# A minibinder against FlgN

Our target is the flagellar protein FlgN from a Bdellovibrionales bacterium.

Target sequence: MKPTTKDAYDKLILNLEDQVKIYRSLLEVVRKEKDILISANLDDLTENNKAKEAMLLKLRGLESSRIRYVAELAVSEGMPTESPRLVDLAIHFGGEVEDRLRNLHSVLELLLKRVQEYNQQNEGLVNSALEKITGAMNAIRDTLTEKPTYEKKGQMADQGAQSGQLVSREA

Starting binder: KKKKREREEEEEDEKKERKLDELLKFVEEIDDDDDDDDKVQFDKIIRQARLNIQLKKLIKSVKEDLEE

Modelled complex:
């Protein structure tokens, strides 16, 4: 392996190892998110969201760099440079390099699948919470936009139970 | 068919993000006298919904780069 190829390869390995570390931590974060949403103990949500946001930022940077390193290796090795895949590099190099790249690829795929499954479940739970918030906000908006005029149909300031019903509709 | 599904999913995610931005603006405009706890809880859920979408987009992009 040429020195410049070895340098790009070493950077790719470090990148993949960092992504694996962060996805393992992210898996714990999305597991905790699910527990928080089920228990409705939202006090913990702020710190969990901060951790998640920081990890997403780091992962975006690592993914951008991974794509660059893969492209650099494909050019260096005279491989097709249109959408080069990590597995294609592994097969190209063979031996211990192939074993290492295939292992990291498989671990990353498993982590992505597990994080995706939790995120899908959490999205459903969060969407249910959002529907309740939207309903509450619409009720507040209707109250705030309700005219004090006496011409609104069915509206009498002292005859309706509208204010009492607003309290009972909170979700 | 695959590209059409991806475009439809992206359009749905963009609609959700716009709705989340509108909800967040409304929450920030609420008078915060006795509503501080509710306002804080709404804010947490809205921001969490945004992060769910961002994570979904990241995973989709990474899987495409690894598998395609």
């Amino acid at each position: 392996m040429k020195p410049t190829t070895k340098d790009a390869y070493d950077k790719l390995i470090l990148n993949l190892e960092d992504q694996v570390k962060i996805y393992r931590s992210l898996l714990e974060v999305v597991r905790k998110e699910k527990d928080i949403l089920i228990s409705a103990n939202l006090d913990d949500l702020t710190e969990n969201n901060k951790a998640k946001e920081a990890m997403l930022l780091k992962l975006r940077g690592l993914e951008s760099s991974r794509i660059r390193y893969v492209a650099e290796l494909a050019v260096s090795e005279g491989m097709p440079t249109e959408s080069p895949r990590l597995v294609d590099l592994a097969i190209h190099f063979g031996g211990e390099v192939e074993d290492r790249l295939r292992n990291l690829h498989s671990v990353l795929e498993l982590l992505l699948k597990r994080v995706q499954e939790y995120n899908q479940q959490n999205e459903g739970l969060v969407n249910s919470a959002l529907e309740k918030i939207t309903g509450a906000m619409n009720a507040i908006r209707d109250t705030l936009t309700e005219k004090p005029t006496y011409e609104k149909k069915g509206q009498m300031a002292d005859q309706g139970a509208q204010s009492g019903q607003l309290v009972s509709r909170e979700a | 068919k695959k590209k059409k599904r991806e475009r439809e999913e992206e359009e749905e995610d963009e609609k959700k993000e716009r709705k989340l931005d509108e909800l967040l603006k409304f929450v920030e405009e609420i008078d915060d006298d006795d509503d501080d706890d509710d306002k804080v809880q709404f804010d947490k859920i809205i921001r969490q919904a945004r992060l769910n979408i961002q994570l979904k987009k990241l995973i989709k992009s990474v899987k495409e780069d690894l598998e395609e």

Every structure and binding effect here is a computed estimate, untested by experiment.

## The second helix and its tail

Step 1 combines binder mutations Q41H, L58I, E67M and E68P, and the model reports unaltered binding. I58 trades target L59 for L56, while M67 removes a negative charge beside target E109. The starting design remains the current lead.

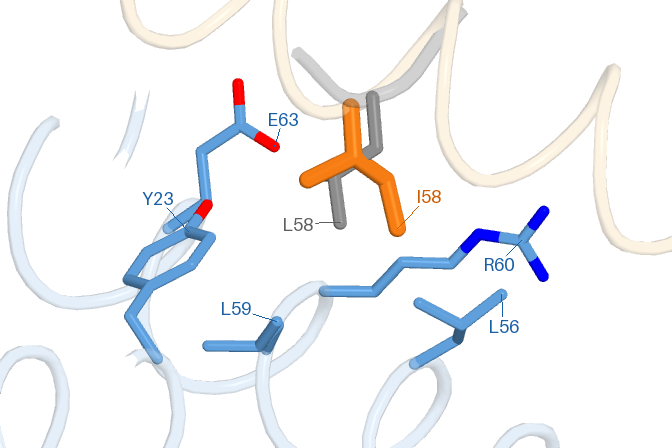
L58I near target L56, L59 and R60; in close-ups, old side chains are gray, new ones orange and target residues blue. These views use one predicted model apiece and draw its polar contacts as dashes; some don't hold up in repeat predictions, and the text doesn't count them.

Now, when it comes to E67N, step 2, predicted binding stays where it was. A hydrogen bond to target E109 replaces the like-charge pairing, so that repulsion seemingly costs little. We keep E67.

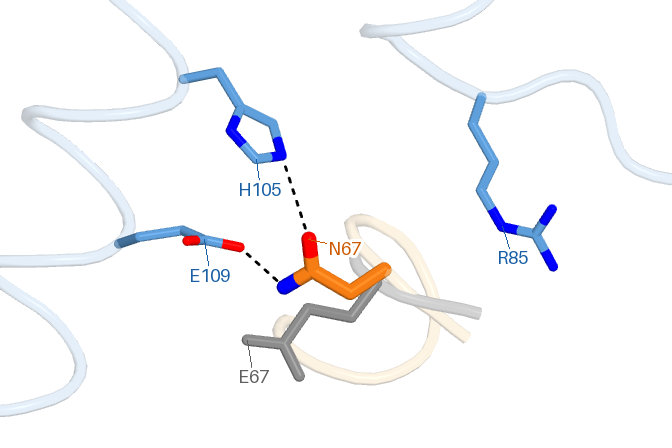
E67N with target R85, H105 and E109.

In step 3, the binder bearing Q48F, L51F, L58M and E68H is expected to engage about as tightly as the current lead. F48 reaches target L37, and M58 reaches Y23, but binder positions 48 and 52 lose their hydrogen bonds to target E33. Gains and losses may cancel; nothing is retained.

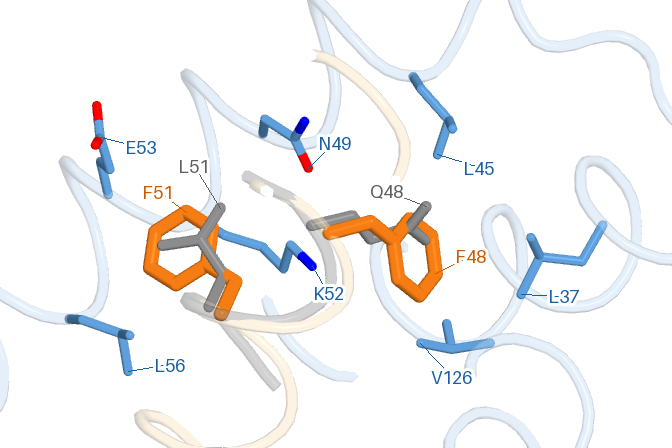
Q48F and L51F near target L37, K52 and L56.

Step 4, L58H, probably makes no difference, according to the model. Histidine keeps leucine's contacts with target L59 and R60, adds L56 and hydrogen-bonds to Y23, yet earns no place on its own.

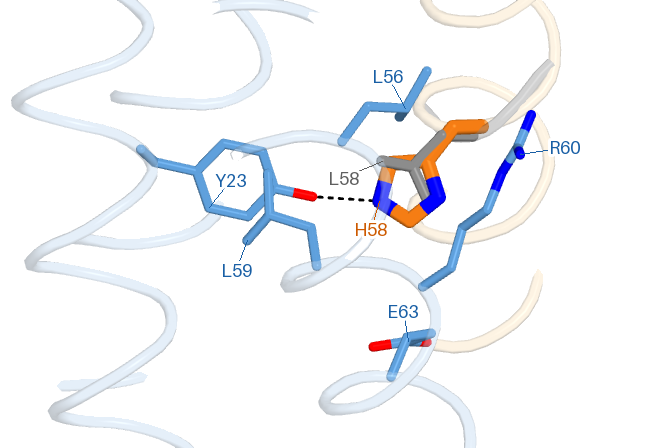
L58H with target Y23, L59 and R60.

For step 5, E67A, the model again returns unaltered binding. Alanine removes the charge near target E109 and only grazes R85, suggesting this position contributes little. The current lead stands.

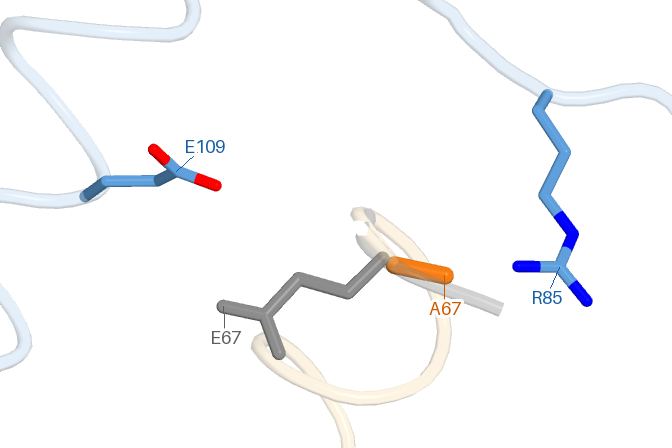
E67A with target R85 and E109.

## The middle of the second helix

With Q41F, A49V, N52Q and L55I, step 6, computed binding stays put. Q52 reaches target E123 and V126, but the branched I55 loses L26 and V115, and binder Q48 releases target E33. We drop the set.

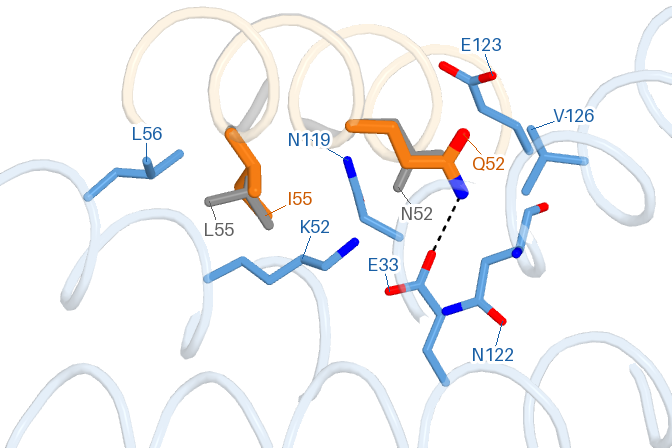
N52Q and L55I near target E33, L56 and N119.

Step 7's binder, bearing N52Q alone, is predicted to engage more tightly than the current lead. Glutamine, one carbon longer, keeps the bond to target E33 and the backbone-mediated bond to N119. It gives up the other N119 bond, but hydrogen-bonds to N122's backbone and lies against E123 and V126. Elsewhere, binder E22 pairs with target R141, and binder K16 bonds to target N127.

The extra reach plausibly helps, and step 6's companion mutations may have masked it. N52Q joins the current lead.

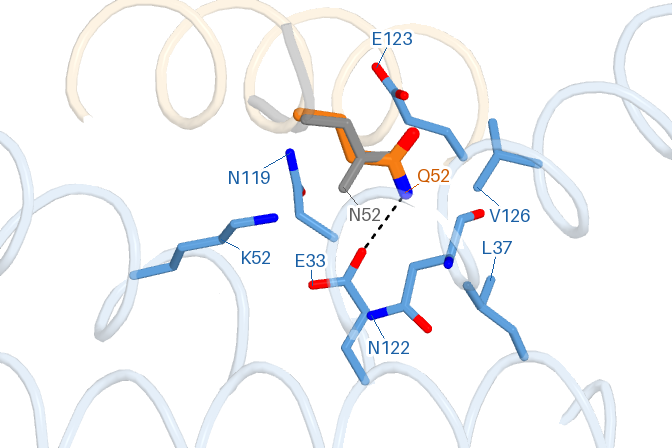
N52Q with target E33, N119, N122 and V126.

Step 8 brings D31L, Q52P, D65E and E67R, which the model suggests make no net difference. Proline cannot supply glutamine's bonds to target E33 and N122. New contacts, including binder L31 against target M137, may compensate. We keep none of them.

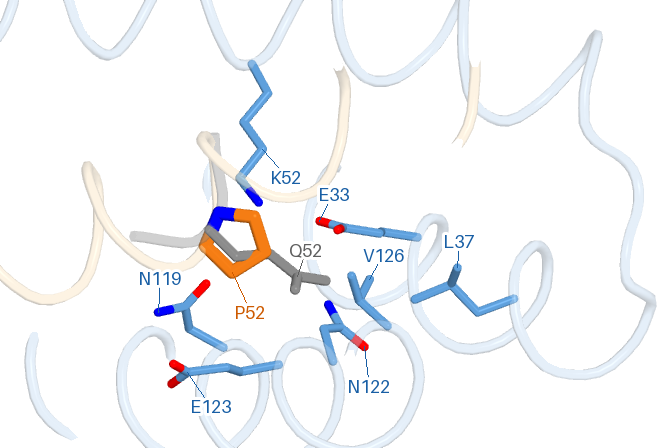
Q52P with target E33, N119 and E123.

Model output for step 9, K19Q, F42E, L55K and E67D: impaired binding. K55 abandons leucine's contacts with target K52, L56, V115 and N119 for E53, while E42 puts a charge against target I133. Charges suit greasy surfaces poorly, but we cannot blame any single mutation. All are discarded.

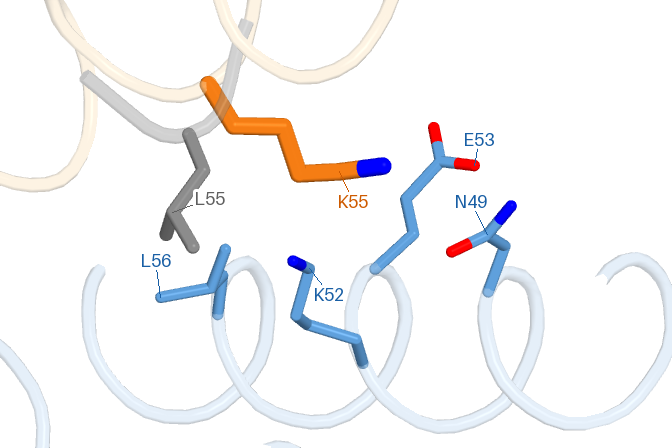
L55K near target K52, E53 and L56, with the old binder laid onto the new pose.

As for L55H, step 10, predicted binding holds steady, although the binder shifts its pose. Histidine hydrogen-bonds to target K52 but leaves L56, V115 and N119. That bond and the repositioning may offset the lost packing. Leucine stays.

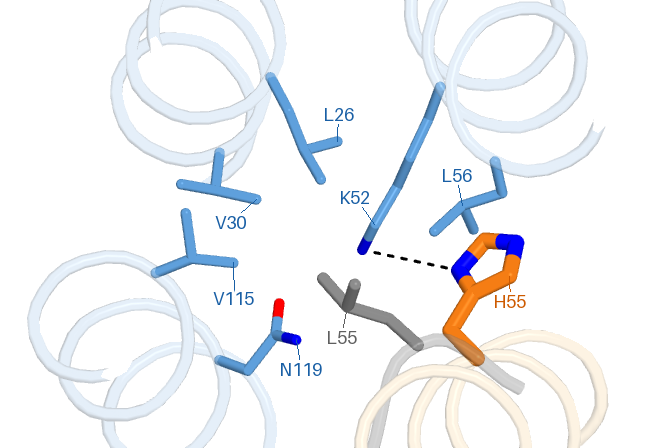
L55H with target K52, L56 and V115.

In step 11, the binder bearing L58F is modeled as engaging about as tightly as the current lead. The ring adds target L56 and E63 to leucine's contacts, without evident benefit. Position 58 looks permissive, and we pass on phenylalanine.

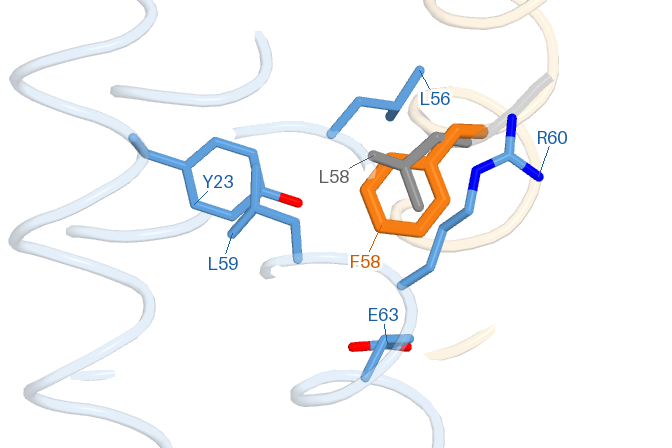
L58F with target L56, R60 and E63.

Step 12, L55F, is predicted to impair binding. The ring touches target L26 and M55 but loses V115 and N119, and binder E22 loses its salt bridge to target R141. Histidine was tolerated with those same losses, so they cannot explain everything; perhaps the larger ring fits awkwardly and offers no compensating hydrogen bond. We reject it.

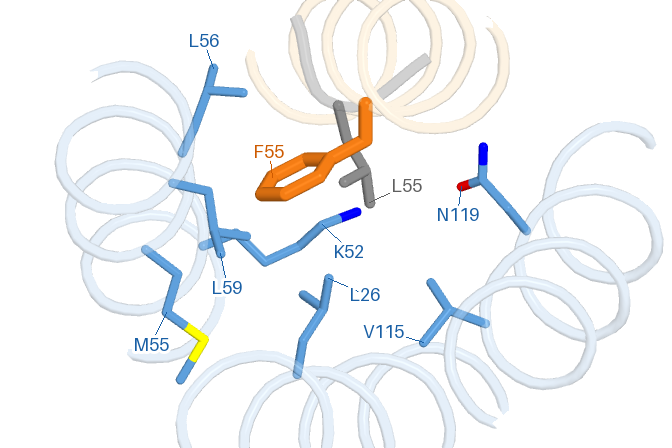
L55F with target L26, M55 and V115.

For step 13, Q48V, L51V, Q54E and L58H, the model reports improved binding. V48 gives up hydrogen bonds to target E33 and N49 but rests on L45 and N49, and V51 keeps leucine's partners. E54 turns a glancing contact with target R60 into a salt bridge, while H58 bonds to target Y23.

Complementing the arginine is an appealing explanation, but Q54E is not tested alone, and L58H alone was neutral in an earlier background. All four enter the current lead together.

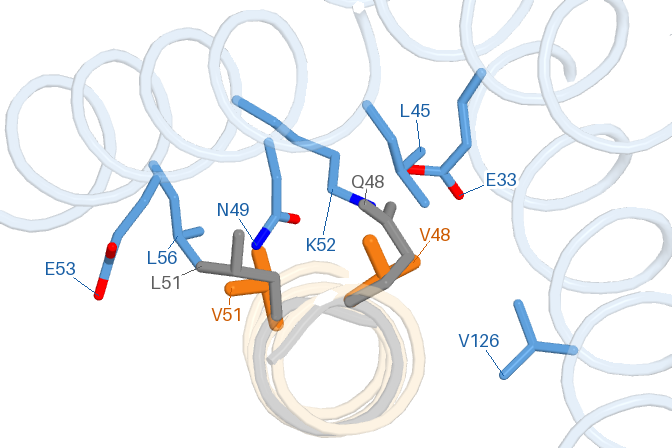
Q48V and L51V near target L45, N49 and K52.

Now, with I59L, step 14, computed binding stays where it was. Leucine exchanges target L112 for Y23 while keeping V115 and Q116. Either hydrophobic shape seems to serve, and isoleucine remains.

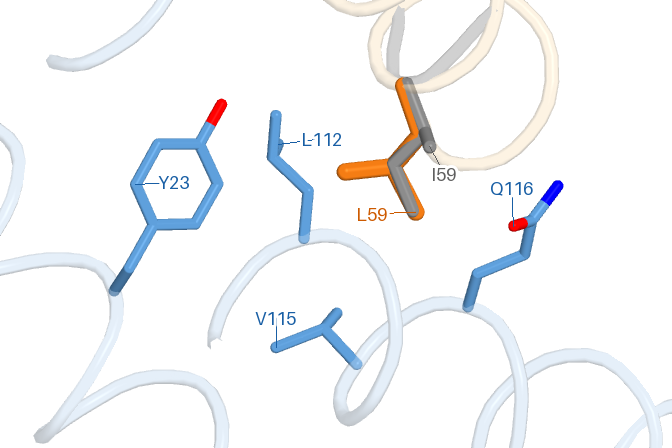
I59L with target Y23, L112 and V115.

## The first helix and the start of the second

Step 15's binder, bearing V27A, is expected to engage less tightly than the current lead. Valine has no stable target contact here, and alanine merely brushes target M137, so local contacts do not explain this. However, binder K16, L20 and E22 lose their respective contacts with target N127, L130 and M137. Valine may help position the first helix, and we keep it.

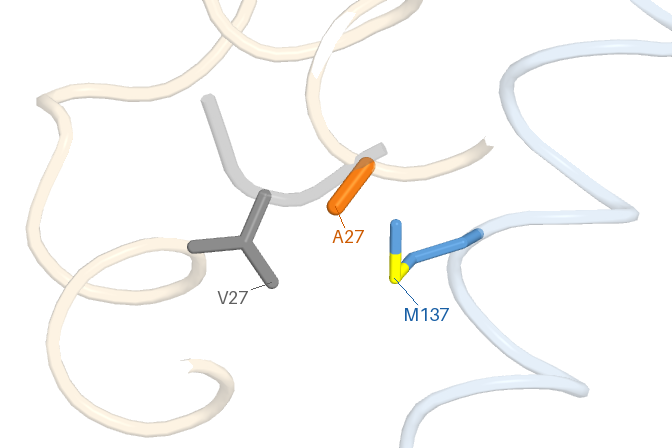
V27A with target M137.

Step 16, K39A, probably changes nothing, the model suggests. Neither side chain makes lasting contact with the target, and the current lead is unchanged.

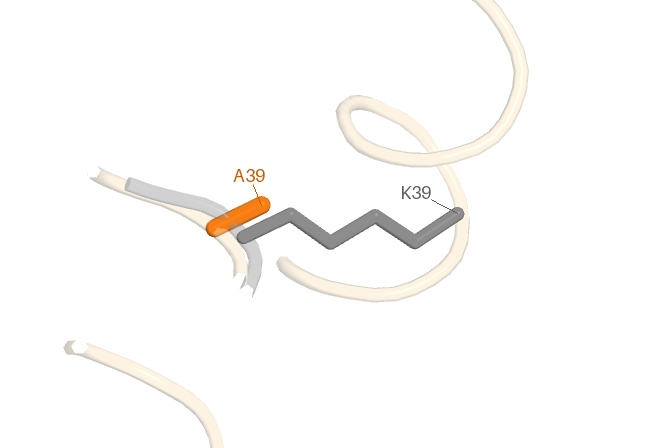
K39A, with no target residue close enough to draw.

Model output for step 17, E22P, F42Y, K56L and E68K: impaired binding. P22 loses target M137 and the R141 salt bridge, and proline can disrupt a helix. L56 on the binder forfeits the salt bridge to target E123, while Y42 trades target A136 for L130. Any of these could contribute, and the set is discarded.

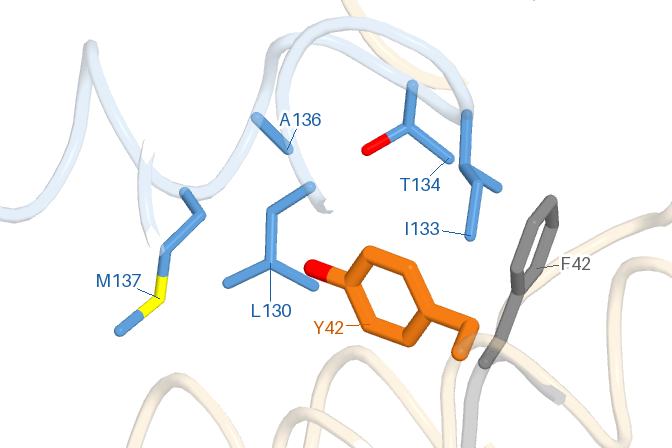
F42Y with target L130, I133 and A136.

## What this target wants

The best design comes from step 13 and carries Q48V, L51V, N52Q, Q54E and L58H. It has a confidently modeled interface and is predicted to bind better than the start.

Final binder: KKKKREREEEEEDEKKERKLDELLKFVEEIDDDDDDDDKVQFDKIIRVARVQIELKKHIKSVKEDLEE

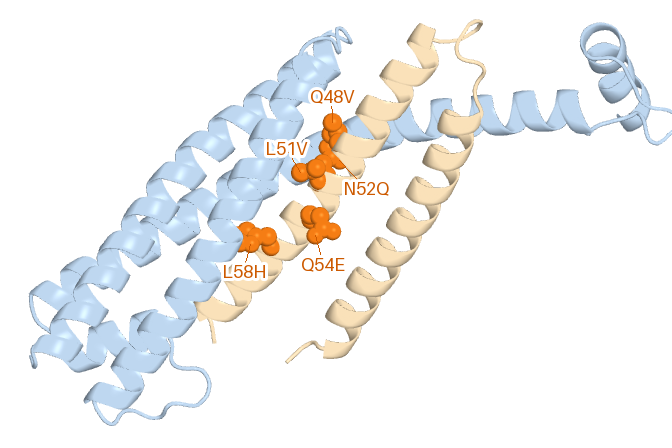
The final complex, with the target pale blue, the binder pale orange and side chains differing from the start as orange spheres.

The predictions favor hydrophobic cover in two regions. Binder L20, L23, F26, F42 and I45 cover the target's stretch from A129 to I140, with V27 apparently in support. Binder L55, I59 and V62 cover target L56, V115 and L112.

Between these regions, they favor glutamine at binder position 52, reaching target E33 and N122. The favored design also matches charges: binder K16 and K56 with target E123, binder E22 with target R141, and binder E54 with target R60. Valines at binder positions 48 and 51 and histidine at 58 are supported only as a package with E54.

Binder positions 39, 58 and 67 look tolerant, and extra contacts at the latter two bring no predicted gain by themselves. The predictions argue against phenylalanine at 55 and alanine at 27. More tentatively, since the evidence comes from combined mutations, they discourage charges at 42 and 55 and removal of the salt bridges at 22 and 56.